The target is the RuBisCO chaperone RbcX.

Target sequence: MEFKKVAKETAITLQSYLTYQAVRLISQQLSETNPGQAIWLGEFSKRHPIQESDLYLEAMMLENKELVLRILTVRENLAEGVLEFLPEMVLSQIKQSNGNHRRSLLERLTQVDSSSTDQTEPNPGESDTSEDSE

Starting minibinder sequence: SEEEEEEIEELLEEAKEILRELIERFDEEDIDEGVIRINLLRIIVLIYRLLIRAARQEAEEDPEQREELERLIRELRRKLRFVERELEIEERAQ

Predicted structure:
Amino acid sequence: MEFKKVAKETAITLQSYLTYQAVRLISQQLSETNPGQAIWLGEFSKRHPIQESDLYLEAMMLENKELVLRILTVRENLAEGVLEFLPEMVLSQIKQSNGNHRRSLLERLTQVDSSSTDQTEPNPGESDTSEDSE
Amino acid sequence: SEEEEEEIEELLEEAKEILRELIERFDEEDIDEGVIRINLLRIIVLIYRLLIRAARQEAEEDPEQREELERLIRELRRKLRFVERELEIEERAQ
């Protein structure tokens, strides 16, 4: 009982460190390729503490789903470098967290896709603005 | 075992404090893959020590699980020595 609690809490701590380093790496890359996004990411990180990495990622899904996927990928890559050193019960918790976030992201994309595709016409009474928008 | 529970909580809070201090320096530190790896290994060492202490406490409290937990403790100690050796190698390379 206490052992499982320690395993869960240590996995959360390691996950938060992985998320922190992934965000740092991505912020550095964005400073070179998309400075506006780098500034946004810095300001977002001031509003949402990275130590609460699950909540941080969940909040980011509402504003920037592409960065969430990128963060998950980078932190998975960071974890790959130390996989052989990780306790099995900690590794399984990290894999579960990654899967939960990827599933939540997919669900949000599917719901937005099915609902937003249908809804553009409720407010305008005008016809035919839809044929070849670019 | 009560003293060990307090010691486990103190170690866990220490690990969380270290993480918080690193995050507070988010814009100040240069990104270095070697430093990231060393810090990961340091956190992993701390995790093994916490798991071993928790498993010993649970083995003392639950005789039905003691044999299984003692096997787990031996495995965790073997892996801890492996991680500690890797950490030493990486720190000397820095």

All structures and effects on binding described here are computed rather than measured, so they may be mistaken.

## Mutant 1: Phe26Gln

Phe26Gln, in the loop after the binder's first helix, ranks level with the starting design, which remains the reference, the best design so far. The phenylalanine lies against target Tyr20, Val23 and Arg24. Glutamine keeps Tyr20, gives up Val23 and hydrogen-bonds to Gln21 and Arg24, so polar contacts may make up for the lost packing.

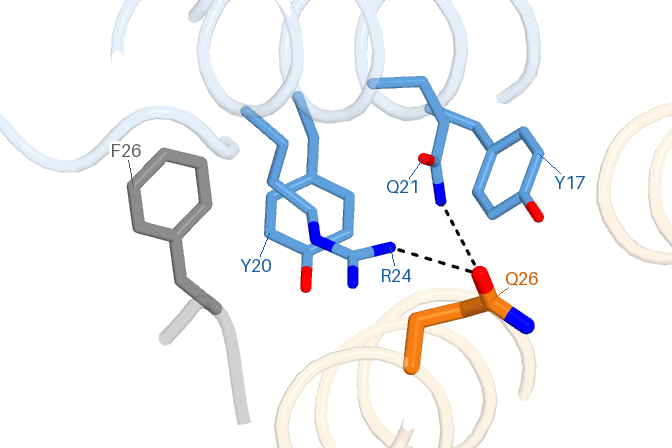
Phe26Gln near target Tyr17, Tyr20, Gln21 and Arg24, with the old binder overlaid on the new pose, the old side chain gray, the new one orange and target residues blue. Throughout, dashed lines are the polar contacts of just the one model drawn; the text counts only contacts that most of the models share.

## Mutant 2: Leu40Tyr

Leu40Tyr, in the binder's second helix, is predicted to destabilize the complex severely and is dropped. Leucine nestles among target Tyr17, Leu18 and Val82. Tyrosine loses Leu18, and binder Ile31 parts from target Arg24 and Leu25. The large, polar-tipped ring probably fits this hydrophobic site poorly and displaces the nearby loop.

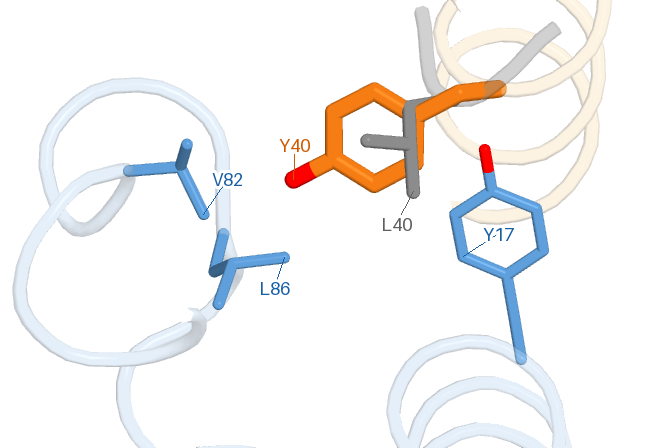
Leu40Tyr with target Tyr17, Val82 and Leu86, the old binder superimposed on the new pose.

## Mutant 3: Arg20Gln

Arg20Gln, in the binder's first helix, leaves the ranking essentially unchanged and is not kept. Arginine only grazes target Gln51, whereas glutamine hydrogen-bonds to it. Such a bond may add little because both partners could bond to water instead.

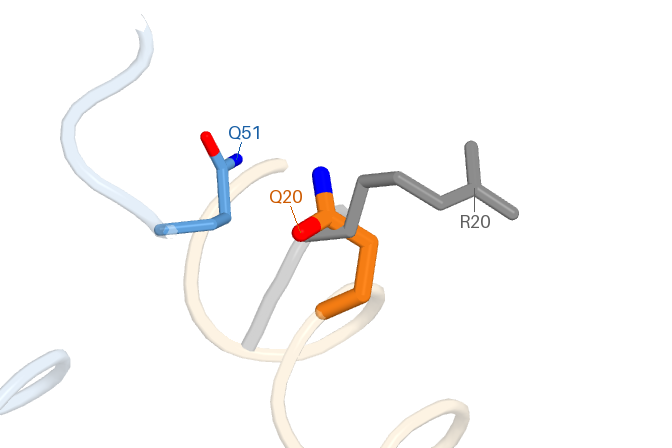
Arg20Gln beside target Gln51.

## Mutant 4: Lys16Arg, Glu33Arg, Leu40Ala

Combining Lys16Arg in the first helix with Glu33Arg and Leu40Ala in the second makes no real difference in rank, so the reference stands. Binder position 16 loses its salt bridge to target Glu9, and Ala40 retains Val82 but no longer reaches Tyr17 or Leu18. Position 33, previously without a steady partner, now hydrogen-bonds to target Asn77 and rests against Leu78. Gains and losses may cancel, though the swaps cannot be judged separately.

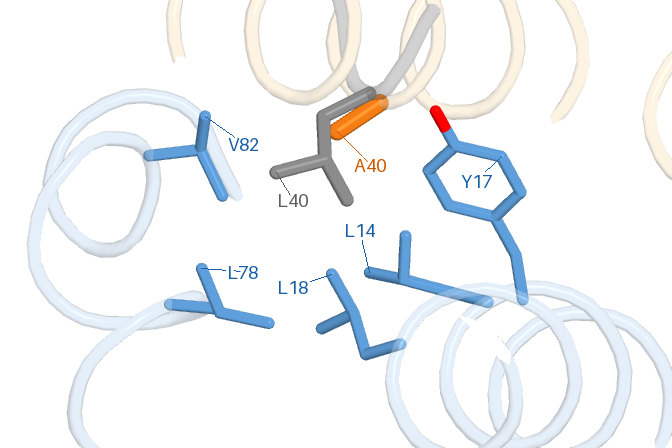
Leu40Ala amid target Leu14, Tyr17, Leu18, Leu78 and Val82.

## Mutant 5: Leu50Ala

With Leu50Ala in its second helix, the binder ranks higher and becomes the new reference. Leucine and alanine both merely brush target Val6 and Thr10, so the changes lie elsewhere. Binder Ile8 now meets target Val6, the backbone of binder Ile36 hydrogen-bonds to target Tyr17, and binder Gln57 bonds to the backbone of target Met1. Trimming a bulky side chain at the edge of the interface plausibly lets its neighbours settle more snugly.

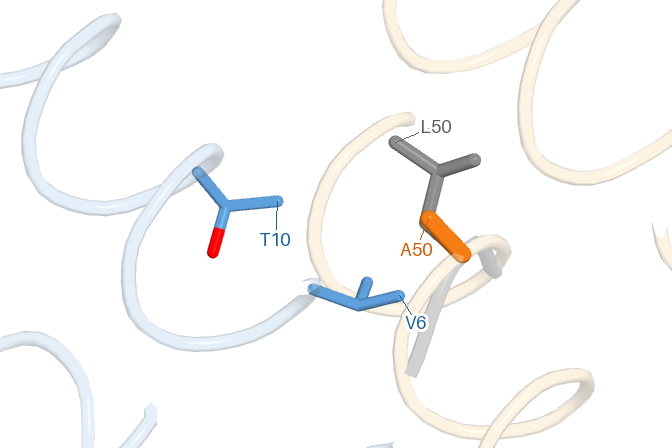
Leu50Ala next to target Val6 and Thr10.

## Mutant 6: Asn39Asp

Added to the Leu50Ala reference, the second-helix swap Asn39Asp ranks about the same and is set aside. Asparagine leans on target Tyr17, while aspartate has no lasting partner, and binder Phe26 picks up target Ile50. The asparagine's contact appears dispensable.

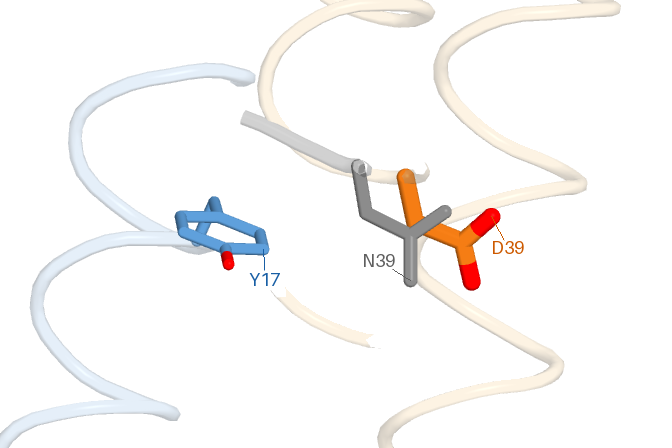
Asn39Asp beside target Tyr17.

## Mutant 7: Ile31Pro

The loop swap Ile31Pro is predicted to be neutral, leaving the reference in place. Isoleucine spans target Arg24, Leu25 and Gln28, but proline touches only Arg24. Its ring restricts the backbone, which might compensate for the smaller contact surface.

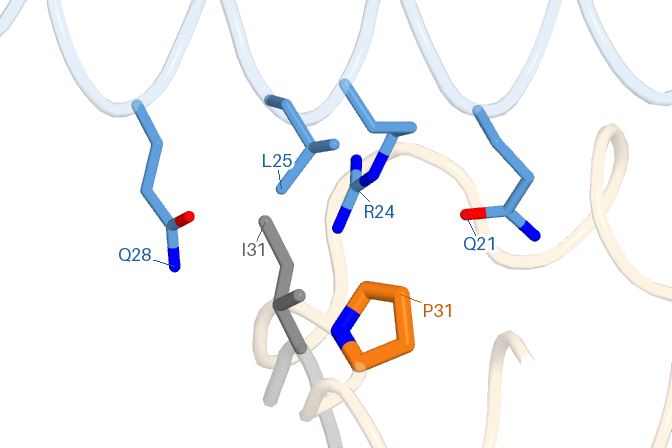
Ile31Pro with target Gln21, Arg24, Leu25 and Gln28.

## Mutant 8: Ile31Leu, Tyr48Thr, Phe82Arg

Together, Ile31Leu in the loop, Tyr48Thr in the second helix and Phe82Arg in the third are predicted to stabilize the complex. All three join Leu50Ala in the reference.

Binder Leu31 holds target Arg24 and Gln28 but releases Leu25. Thr48 stays against target Pro87, giving up the tyrosine's packing with Phe85 and its hydrogen bonds to the target backbone. Arg82 keeps the phenylalanine's contact with target Phe85 and adds a salt bridge to Glu84. Elsewhere, binder Leu40 and Ile43 reach target Leu14 and the backbone of binder Asp27 bonds to target Arg24, while some packing around target Tyr20 is lost. The second helix may be seated better, but no single swap can take the credit.

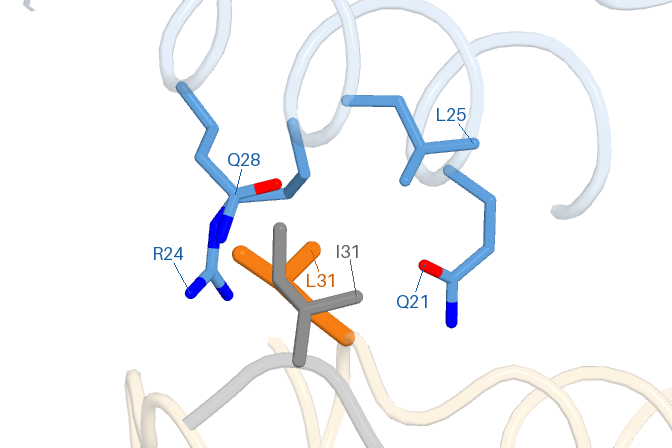
Ile31Leu facing target Gln21, Arg24, Leu25 and Gln28.

## Mutant 9: Arg82Phe

Reversing the third-helix swap with Arg82Phe hardly moves the ranking, so Arg82 stays. Either side chain lies against target Phe85, and only the salt bridge to target Glu84 disappears. That bridge therefore seems unnecessary for the previous gain, which more likely comes from Ile31Leu, Tyr48Thr or both.

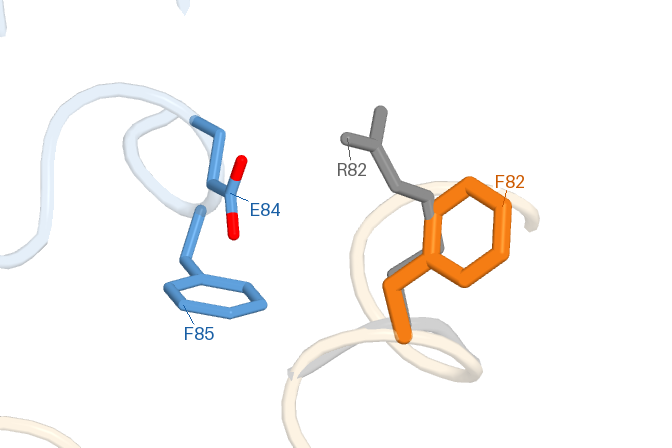
Arg82Phe alongside target Glu84 and Phe85.

## Mutant 10: Leu12Ala, Leu31Ala, Leu72Ile

A mutant carrying Leu12Ala in the first helix, Leu31Ala in the loop and Leu72Ile in the third helix ranks far lower and is discarded. Ala12 scarcely reaches target Glu9, where leucine rests in the reference. Ala31 loses target Gln28 and only skims Gln21 and Arg24, while Ile72 keeps target Phe3 but loses Met89. Thinning the packing at several sites at once is the likely cause.

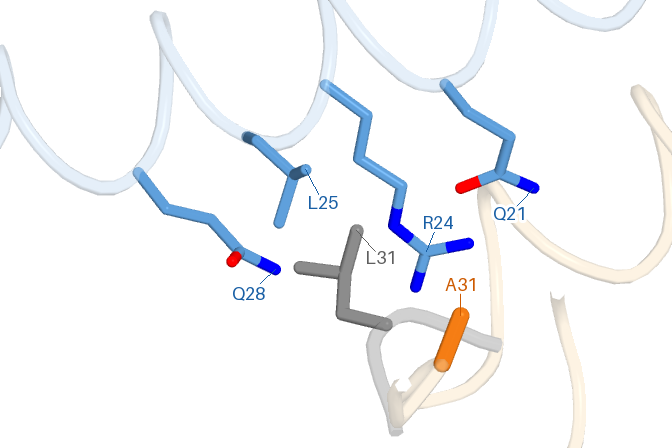
Leu31Ala opposite target Gln21, Arg24, Leu25 and Gln28.

## Mutant 11: Glu58Val

Glu58Val, late in the second helix, ranks on a par with the reference and is not adopted. Glutamate sits against target Phe3 and hydrogen-bonds to its backbone, whereas valine makes only glancing contact. This bond near the target's N-terminus apparently contributes little.

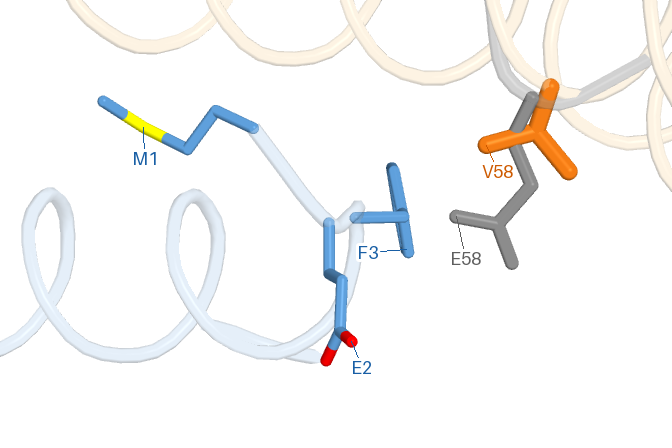
Glu58Val near target Met1, Glu2 and Phe3.

## Mutant 12: Ile23Phe, Thr48Glu, Leu51Tyr

Ile23Phe in the first helix, with Thr48Glu and Leu51Tyr in the second, is predicted to destabilize the complex greatly, and none is kept. Binder Phe23 adds target Ser16 and Ile50 to the isoleucine's partners, and Glu48 touches target Pro87 as threonine does. Tyr51 gains target Met89 but loses Val6 and Thr10. Binder Leu12 and Leu19 also shed contacts. The larger rings may pry the first helix out of place, and a charge may be unwelcome beside the nonpolar proline.

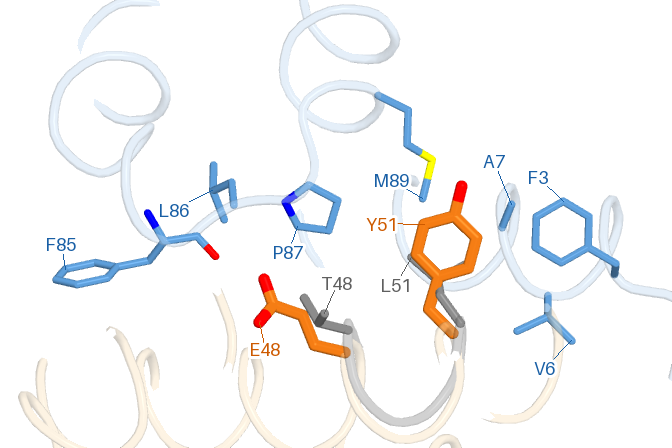
Leu51Tyr and Thr48Glu among target Phe3, Val6, Ala7, Phe85, Leu86, Pro87 and Met89.

## Mutant 13: Lys16Leu, Asp30Phe, Thr48His

When Lys16Leu, Asp30Phe and Thr48His are made together, the design ranks much lower and the reference holds. In the first helix, Leu16 exchanges the lysine's salt bridge to target Glu9 for contact with Thr13. In the loop, Asp30 brushes target Gln21, but Phe30 finds no steady partner. In the second helix, His48 still meets target Pro87, while binder Leu40 slips off target Leu14. The lost bridge may matter, although mutant 4 loses it without a net penalty, so the blame cannot be assigned.

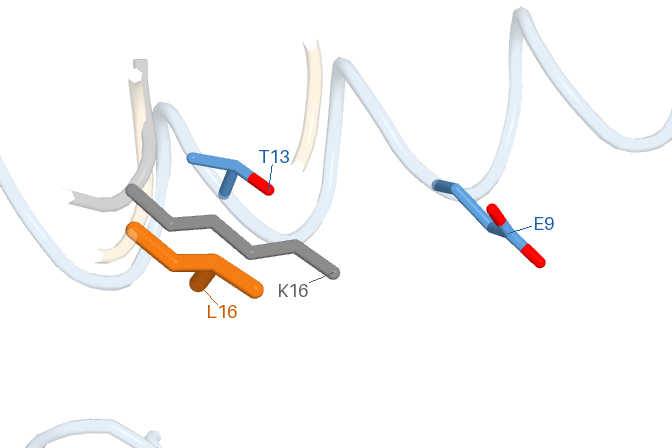
Lys16Leu with target Glu9 and Thr13.

## Mutant 14: Asp30Gln

The loop swap Asp30Gln brings no appreciable change in rank and is left behind. Glutamine replaces a faint contact with target Gln21 by hydrogen bonds to target Tyr20 and Arg24. As at binder position 20, extra hydrogen bonds do not translate into a predicted gain.

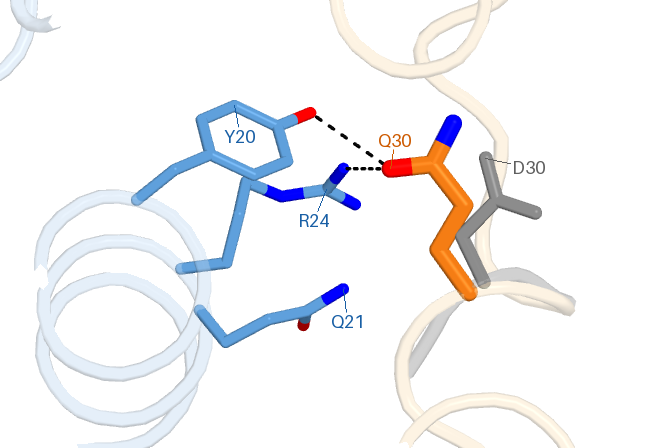
Asp30Gln near target Tyr20, Gln21 and Arg24.

## Mutant 15: Leu31Ala

On its own, Leu31Ala ranks lower, so the loop keeps its leucine. Alanine still touches target Arg24 but not Gln28. Binder Asp27 loses its backbone bond to target Arg24, and binder Leu40 and Ile43 leave target Leu14. Proline also misses Gln28 yet is tolerated in an earlier reference, so alanine may suffer from offering neither bulk nor rigidity. The drop is smaller than in mutant 10, suggesting that the other swaps there add to the damage.

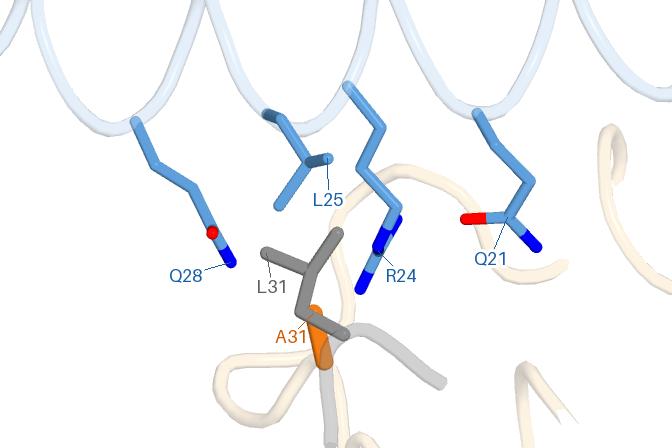
Leu31Ala with target Gln21, Arg24, Leu25 and Gln28.

## Mutant 16: Leu22Lys, Asn39His, Leu72Phe

Leu22Lys, Asn39His and Leu72Phe, one in each helix, are jointly predicted to destabilize the complex and are rejected. Binder position 22 shifts its packing from target Tyr17 to Tyr20. His39 keeps the asparagine's contact with target Tyr17 and adds a hydrogen bond, but binder Ile36 loses its own bond to that tyrosine. Phe72 retains target Phe3 without Met89. Disturbance around Tyr17 or the loss of Met89 could be responsible.

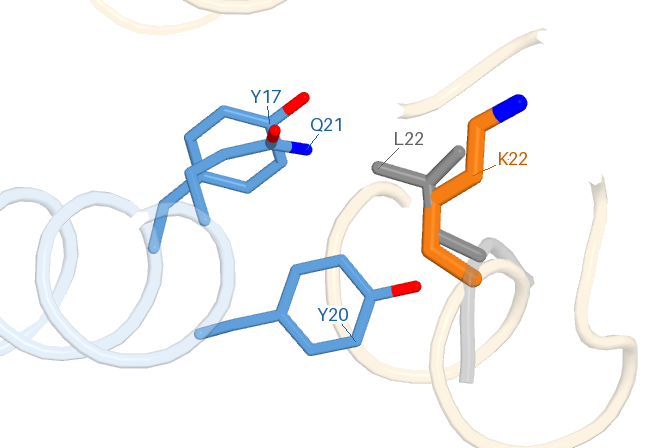
Leu22Lys beside target Tyr17, Tyr20 and Gln21.

## Mutant 17: Val83Ile

Val83Ile, in the third helix, roughly ties with the reference and is not carried forward. Both side chains rest on target Phe85, while binder Ile43 and Ile44 lose touch with target Leu14 and Phe85, respectively. The extra carbon finds no new partner and seems merely tolerated.

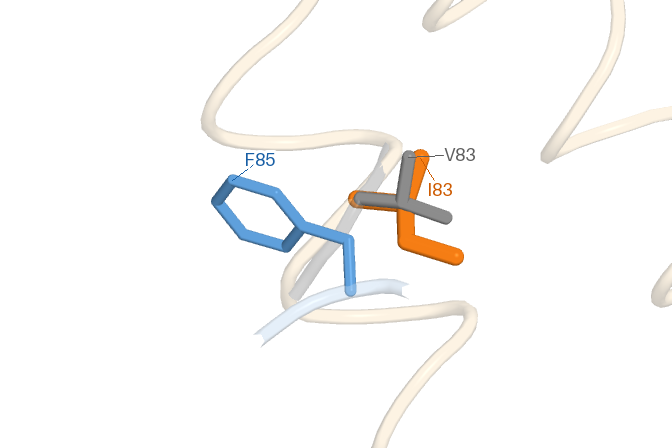
Val83Ile next to target Phe85.

## Mutant 18: Ile23Phe

Made alone, the first-helix swap Ile23Phe ranks lower than the reference and is dropped. Isoleucine touches both target Tyr20 and Gln51, whereas phenylalanine keeps only Tyr20. New contacts elsewhere, including a salt bridge from binder Lys79 to target Glu88, do not rescue it. The flat ring probably fits less well than a branched chain, which may explain part of the larger fall in mutant 12.

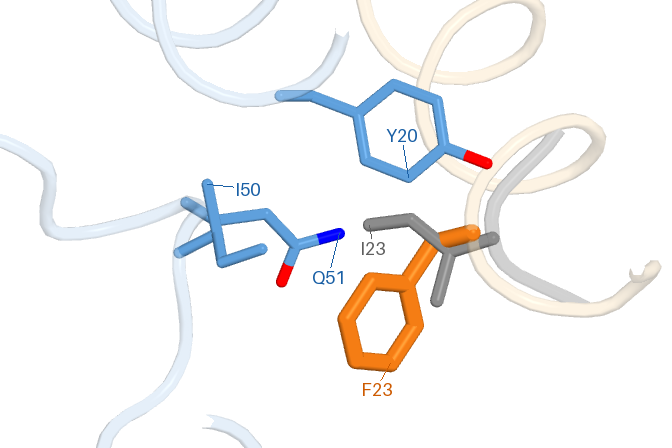
Ile23Phe with target Tyr20, Ile50 and Gln51.

## The resulting design

The best design is mutant 8, which carries Ile31Leu, Tyr48Thr, Leu50Ala and Phe82Arg. It ranks far higher than the starting design, and its interface is modelled with confidence.

Final sequence: SEEEEEEIEELLEEAKEILRELIERFDEEDLDEGVIRINLLRIIVLITRALIRAARQEAEEDPEQREELERLIRELRRKLRRVERELEIEERAQ

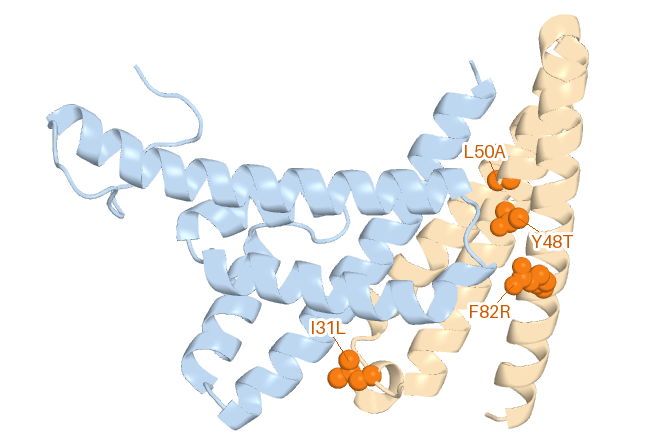
The whole final complex, with the target pale blue, the binder pale orange and the side chains that differ from the start as orange spheres.

## What RbcX wants from a binder

The predictions favor a largely aliphatic face along the binder's second helix. There, Leu40, Ile43, Ile44 and Ile47 cover target Leu14, Tyr17, Leu18, Val82 and Leu86, while binder Leu51 fits among target Phe3, Val6, Ala7, Thr10 and Pro87. The first helix lays Leu19, Leu22 and Ile23 around target Tyr17 and Tyr20 and pairs Lys16 with target Glu9. The third helix brings Leu72 to target Phe3 and Met89, and covers target Phe85 about equally well with arginine or phenylalanine at position 82 and valine or isoleucine at 83.

Around this core, the models prefer a small residue at binder position 50, and leucine over alanine at 31, facing target Arg24 and Gln28. Threonine at 48 belongs to a favored combination, while glutamate and histidine appear only in disfavored ones. The clearest things to avoid are aromatic replacements for branched side chains, as with tyrosine at 40 and phenylalanine at 23. Added hydrogen bonds or salt bridges at binder positions 20, 26, 30 and 82 are tolerated, but bring little predicted gain in affinity.